# Exploring a minibinder's interface with a putative C2 domain protein

The target is a putative C2 domain-containing protein from Rosoideae.

Target sequence: MAPRGVLDVSVIGGRNLKNPDKVGKVMVIVNYKDQEHRTQPVVCHGTDPEWNEQLLFTIADSVEDVRLRVHDGDYVTDEEVGHSSIPLNTLLESGYEAQIEAHPYDVSRGGDTYGEIIVALHFHPEPGHDKDQD

Starting binder sequence: EREREREMLLFLLFLGLLVMEIRRYFRRARRRGRVSRREGRREFRRIVRNVFRLARRRGLRLSPSLRRRLYRAAFIEVIKLEIQDRRRRRRARQ

The two are predicted to dock like this:
């Protein structure tokens, strides 16, 4: 029942991120079903790294959450800084082009909050499903 | 087995052709000074139809599921190019 199209997950930056294991580079790994994309790792000067990257996913079949993990950008540790899950049901309910402007989502790990990831979402429906025009 | 390998090769071949044709269109449209999102989406559909028609003329059978996978994967390229165009326009204003 999911609309078909492309989801643009814009990973803008972090806000008040706490990196309990080390100071260094940070990256965001984004998953949607079996699709995975990653930002470039960036040096975290303070608590507010910026990525400004757009990660694109195909949407079809069923609707699931987009999952984000803030991770050590050098892969020195096996542990993530934290994670977030973003539901898509409101974005996708109309089936038309839709967007959610930049919004902070909590970064969680083990029941605690470690800051926020600022994410914007944009759904682009597949063209060619309007048979009334052809 | 062998059928899965054949479908993988067809996917890569025709996705490459689709991406190449889509990029060619966007380059020409940019030289004209304007890239309309609606026109780009319309041209995407035309490109896909033409490439699928080419496959049929060459005797290459693309299953319905393969055609759907190609359509979805190629549409990603359209969105990438639209994003690149928007970023170029922002830089030109600065």

All structures and outcomes here come from a model's predictions, and none is measured.

## Helices 2 and 3

Problem: What do R45I in helix 2, and R68Y and Y71N in helix 3, do to the starting binder?

Solution: They bring a predicted loss, so the start remains the running best. Binder Y71 lies against target E126 and hydrogen-bonds to the backbone of target P127, whereas N71 bonds only to E126. Binder I45 keeps target P127 but loses G128, and Y68 rests against target R4 without arginine's repulsion. The lost loop contacts may outweigh that relief, though no swap is tested alone.

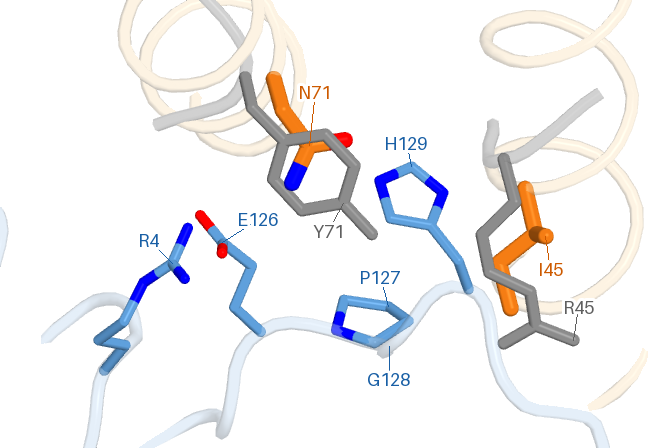
R45I and Y71N near target R4, E126, P127, G128 and H129, with old side chains gray, new ones orange and target residues blue. Each close-up shows one of several predicted models, with close polar atoms joined by dashes; some don't hold up in repeat predictions, and the text doesn't count them.

Problem: Does I83L, in helix 3, change the prediction?

Solution: The modelled interface holds level, and the swap is not kept. Both hydrophobic side chains cover target Q54 and L56, suggesting that the exact branching matters little. Binder R87 loses its hydrogen bond to the backbone of target N52 at no evident net cost.

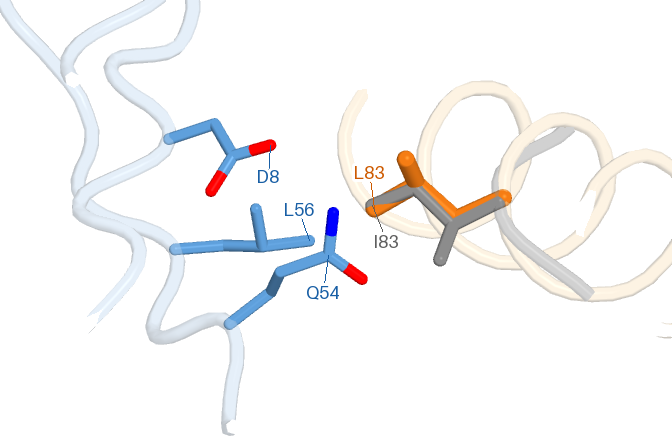
I83L beside target D8, Q54 and L56.

Problem: What about I79R, one turn earlier in that helix?

Solution: This variant is far less likely to bind, by the model, and is dropped. Binder I79 sits against target V6, L56 and H124, a largely nonpolar patch of strands. The model cannot place the variant reliably, so its contacts are unknown. A long, charged side chain probably fits poorly where isoleucine shields that patch from water.

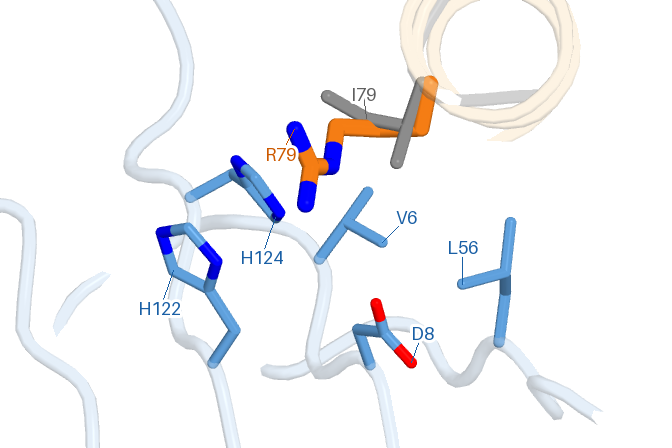
I79R, laid onto the earlier design's pose, with target V6, D8, L56, H122 and H124.

Problem: How does the binder fare with S36D in a loop, R37K in helix 2 and R68E in helix 3?

Solution: The modelled interface improves, and this variant becomes the running best. Binder R68 holds a positive charge near target R4, while E68 forms a salt bridge with it. Binder K37 preserves the bridge to target E97, and position 36 has no stable target contact before or after. Binder Y71 also gains contact with target H129. Easing the crowd of positive charges around R4 may contribute, but the gain belongs to the swaps as a set.

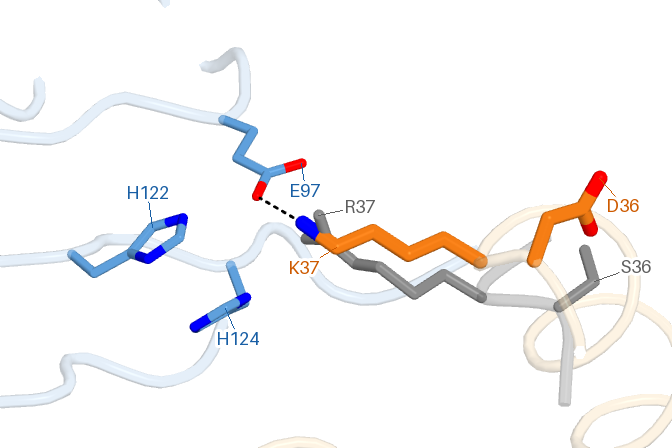
R37K and S36D with target E97, H122 and H124.

Problem: What follows from R72A in helix 3?

Solution: The swap is expected to help, and it joins the running best. Binder R72 leans on target T58 but brings its charge close to target R4. The small, neutral A72 only grazes target R4, T58 and E126. Removing charge, bulk or both plausibly explains the gain, which comes even though binder E68 loses its salt bridge to R4.

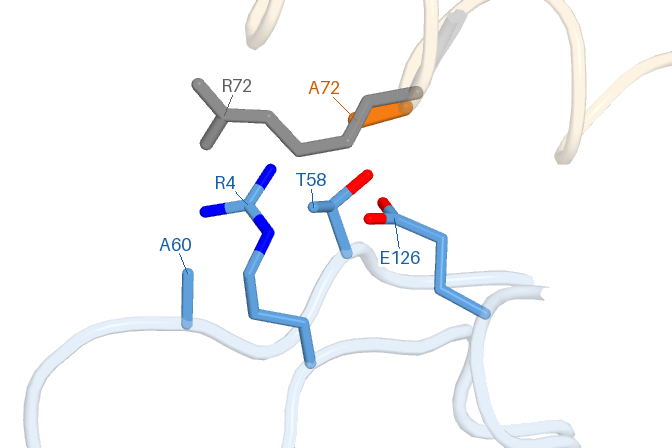
R72A near target R4, T58, A60 and E126.

Problem: Does it matter if K37R restores the original residue in helix 2?

Solution: The prediction hardly moves, so K37 stays. Either side chain makes a salt bridge with target E97, so the two positive residues appear interchangeable. Binder E68 also picks up a backbone hydrogen bond with target R4, without a net benefit.

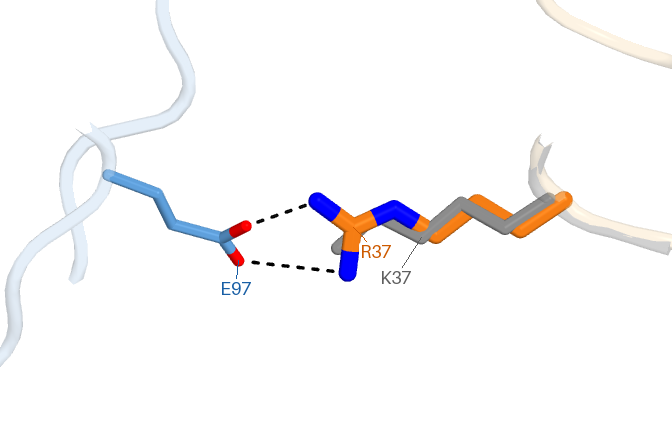
K37R beside target E97.

Problem: What if K37R comes with A72Q and K80R in helix 3?

Solution: The modelled interface deteriorates, and the running best stands. Binder R37 keeps the bridge to target E97, Q72 settles against target T58, and E68 regains its bridge to target R4. However, R80 only brushes target L56, where K80 makes fuller contact, and binder I83 loses L56 too. Since K37R alone is neutral, added bulk at 72 or poorer coverage of L56 is the likelier cause.

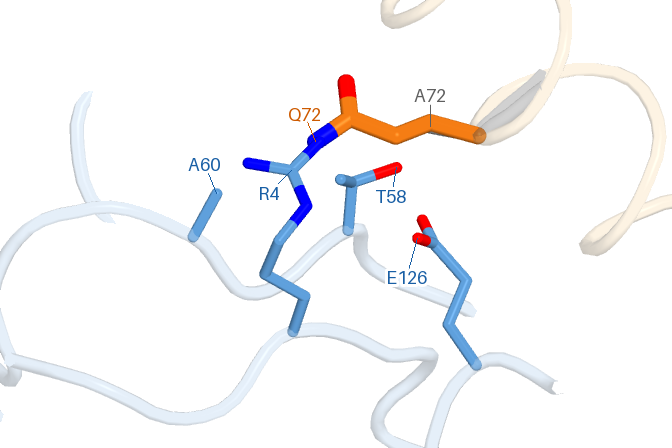
A72Q with target R4, T58, A60 and E126.

Problem: How do F44L and R45L in helix 2 work out alongside R87L in helix 3?

Solution: The variant is about as likely to bind, by the model, and is set aside. Binder L44 and L45 both retain contact with target P127, whose ring suits nonpolar neighbours. Binder L87 gives up arginine's hydrogen bonds to target N52 and Q54 and merely skims Q54. Binder Y71 also loses its hold on target G128 and H129. These contacts seem dispensable here, unless the leucines compensate for them.

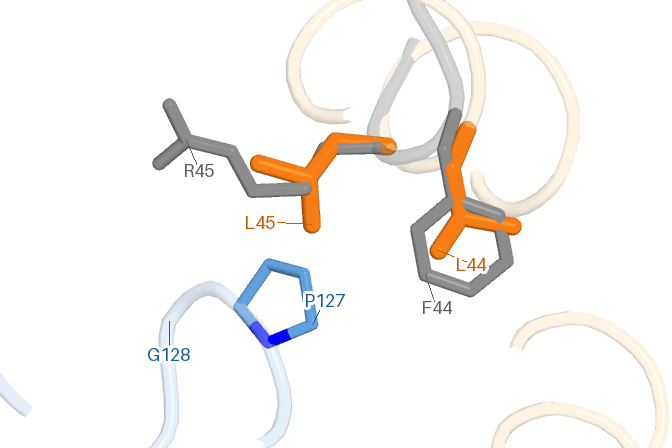
R45L and F44L near target P127 and G128.

## Along helix 3, and helix 1

Problem: What happens when E68R returns arginine to helix 3?

Solution: There is no clear predicted gain or loss, and E68 stays. In the running best, binder E68 is only in glancing contact with target R4. Binder R68 lies against R4 despite their like charges. With R72 already gone, the charge at 68 seems to matter little, which cautions against crediting the earlier gain to its salt bridge alone.

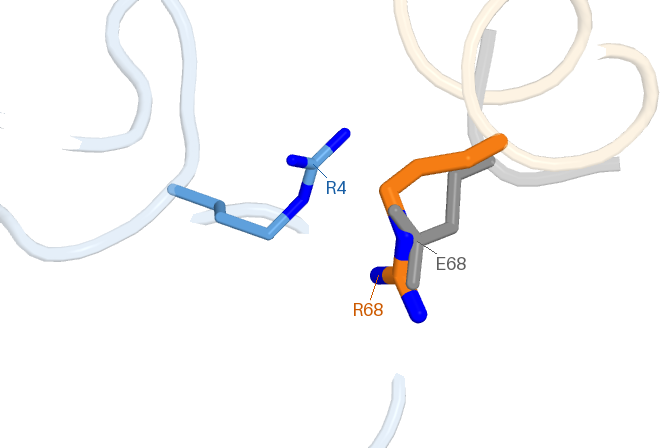
E68R beside target R4.

Problem: What is the effect of L12P and M20A in helix 1, together with I76V in helix 3?

Solution: The modelled interface is about as good as before, and none is carried forward. Binder positions 12 and 20 make no lasting target contact in either form. Binder V76 still meets target V6 and L56, so a smaller branched side chain appears sufficient. Proline tends to disrupt helices, however, and this result does not establish that the fold is unharmed.

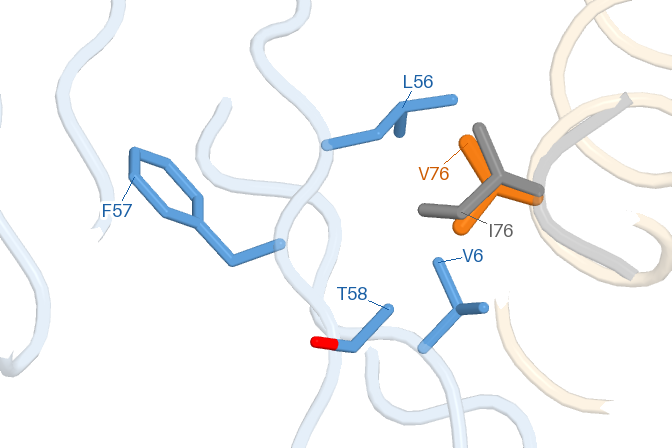
I76V with target V6, L56, F57 and T58.

Problem: How does helix 3 respond to K80H?

Solution: The swap is expected neither to help nor to hurt, so K80 remains. Lysine lies against target L56, presumably through its hydrocarbon stem, while histidine scarcely reaches it. Loosening this contact alone therefore seems tolerable.

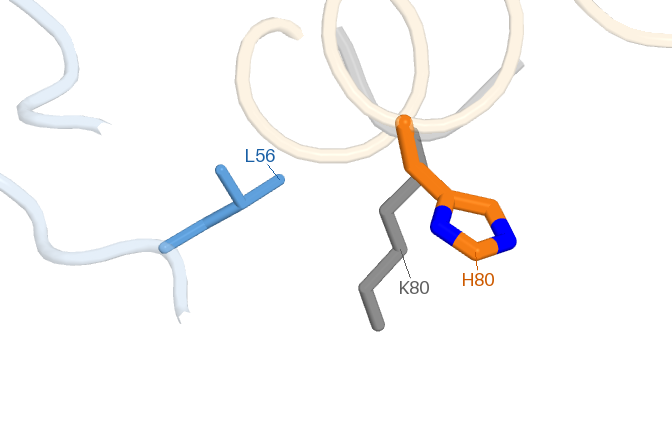
K80H beside target L56.

## Around the target's C-terminal stretch and neighbouring strands

Problem: What does R49Y do in helix 2?

Solution: Predicted binding is essentially unchanged, and the swap is left out. Binder R49 contacts target Q133, whereas Y49 contacts target D134. Binder Y71 meanwhile loses its hydrogen bond to the backbone of target G128 and its contact with H129. The model shows no clear preference between these arrangements of the target's tail.

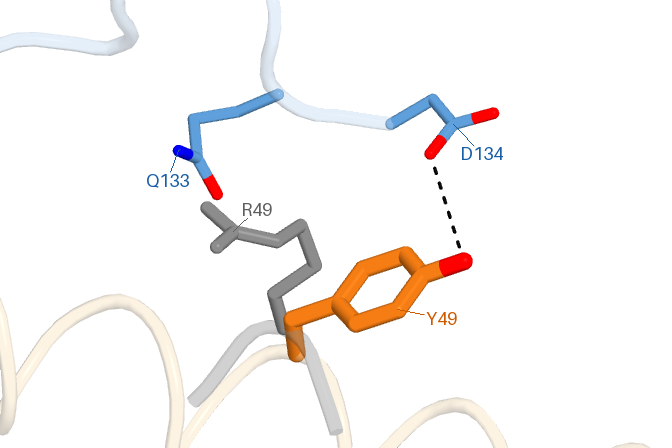
R49Y near target Q133 and D134.

Problem: What comes of A72G, which removes a side chain from helix 3?

Solution: The prediction stays level, and A72 is retained. Like alanine, glycine makes only faint contact with target R4, T58 and E126, while binder E68 adds a backbone hydrogen bond with R4. This suggests that alanine's advantage lies in the absence of arginine more than in its own methyl group.

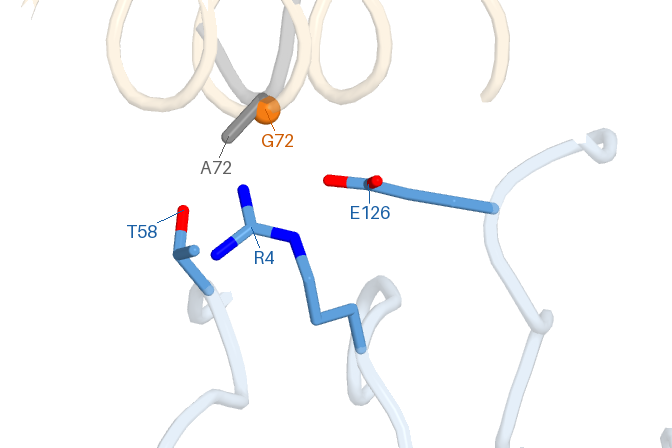
A72G with target R4, T58 and E126.

Problem: How do R41V, F44I and R45Y, all in helix 2, affect the design?

Solution: They cause a large predicted loss and are discarded. Binder V41 meets target P127 more fully than R41 does, and Y45 reaches target P127 and H129, but I44 loses phenylalanine's contact with P127. Binder Y71 loses target E126 and its hydrogen bonds to the backbone of P127 and G128. Binder E68 bridges to target R4 but also nears the like charge of target E126. A disturbed grip on this loop is a plausible cause, though no single swap can be blamed.

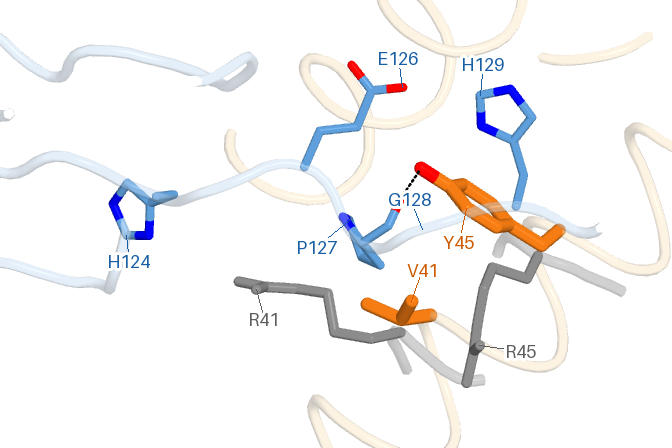
R45Y and R41V with target H124, E126, P127, G128 and H129.

Problem: Does F52L, farther along helix 2, make a difference?

Solution: By the model, the variant is no more or less likely to bind, and F52 stays. Binder F52 only brushes target Q133, and L52 has no consistent target contact, so there is probably little to lose.

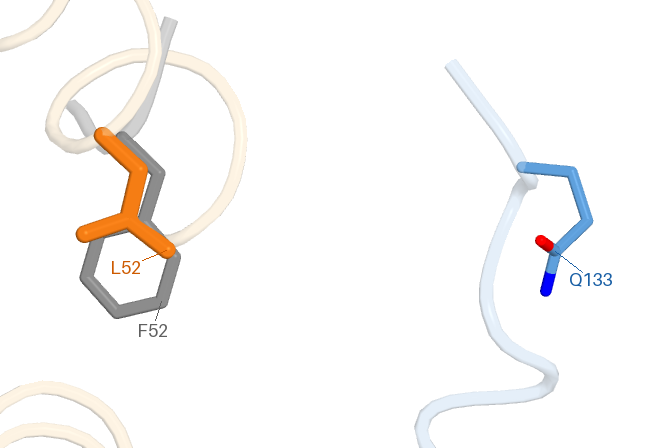
F52L near target Q133.

Problem: What results from L18I in helix 1, K37R in helix 2 and I76L in helix 3?

Solution: The predicted outcome is a near tie, leaving the running best in place. Binder position 18 has no stable target contact either way, and R37 maintains the bridge to target E97. Binder L76 keeps target L56 but loses V6, while E68 gains a backbone hydrogen bond with target R4. Position 76 again seems to accept a different aliphatic shape.

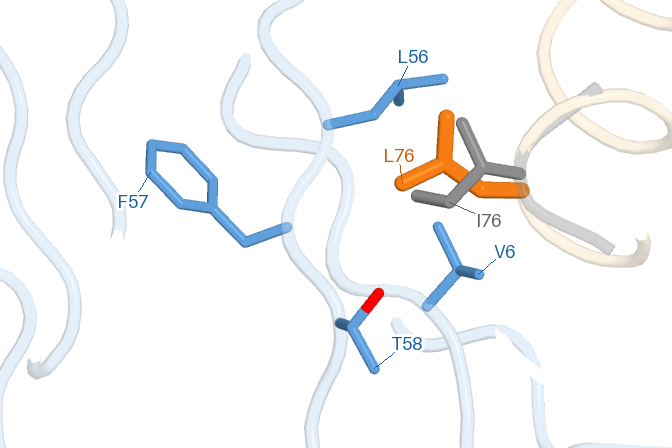
I76L with target V6, L56, F57 and T58.

## The whole interface

The best design overall carries S36D, R37K, R68E and R72A. It shows a large predicted gain over the start, and the model is confident in its interface.

Final binder sequence: EREREREMLLFLLFLGLLVMEIRRYFRRARRRGRVDKREGRREFRRIVRNVFRLARRRGLRLSPSLRERLYAAAFIEVIKLEIQDRRRRRRARQ

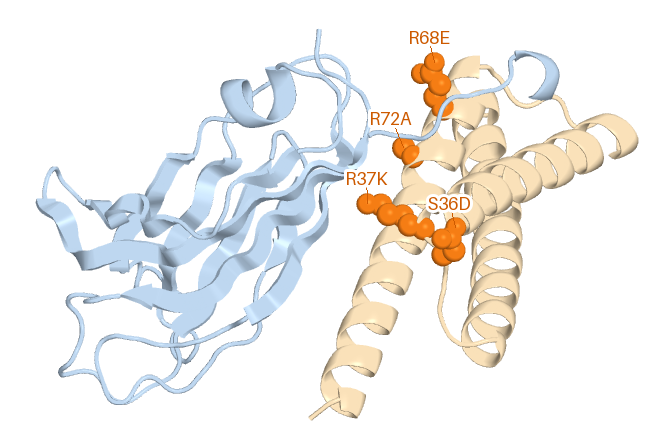
The final complex, with the target pale blue, the binder pale orange and side chains that differ from the start as orange spheres.

The predictions favor a hydrophobic face on helix 3, with binder F75, I76, I79 and I83 covering the patch around target V6, L56 and H124. Similar aliphatic residues are tolerated at 76 and 83. The case for F75 rests on its contacts, since it is never swapped.

At the target loop around P127, they favor binder Y71, which hydrogen-bonds to the backbone, supported by side chains at 44 and 45 that can lie against the proline. Either lysine or arginine at binder position 37 pairs with target E97. Position 72, near target R4, does best small and neutral.

The changes to avoid, by the model, are arginine at binder position 79 or 72 and, less certainly, combinations that break Y71's hydrogen bond to target P127 or draw both 80 and 83 away from target L56.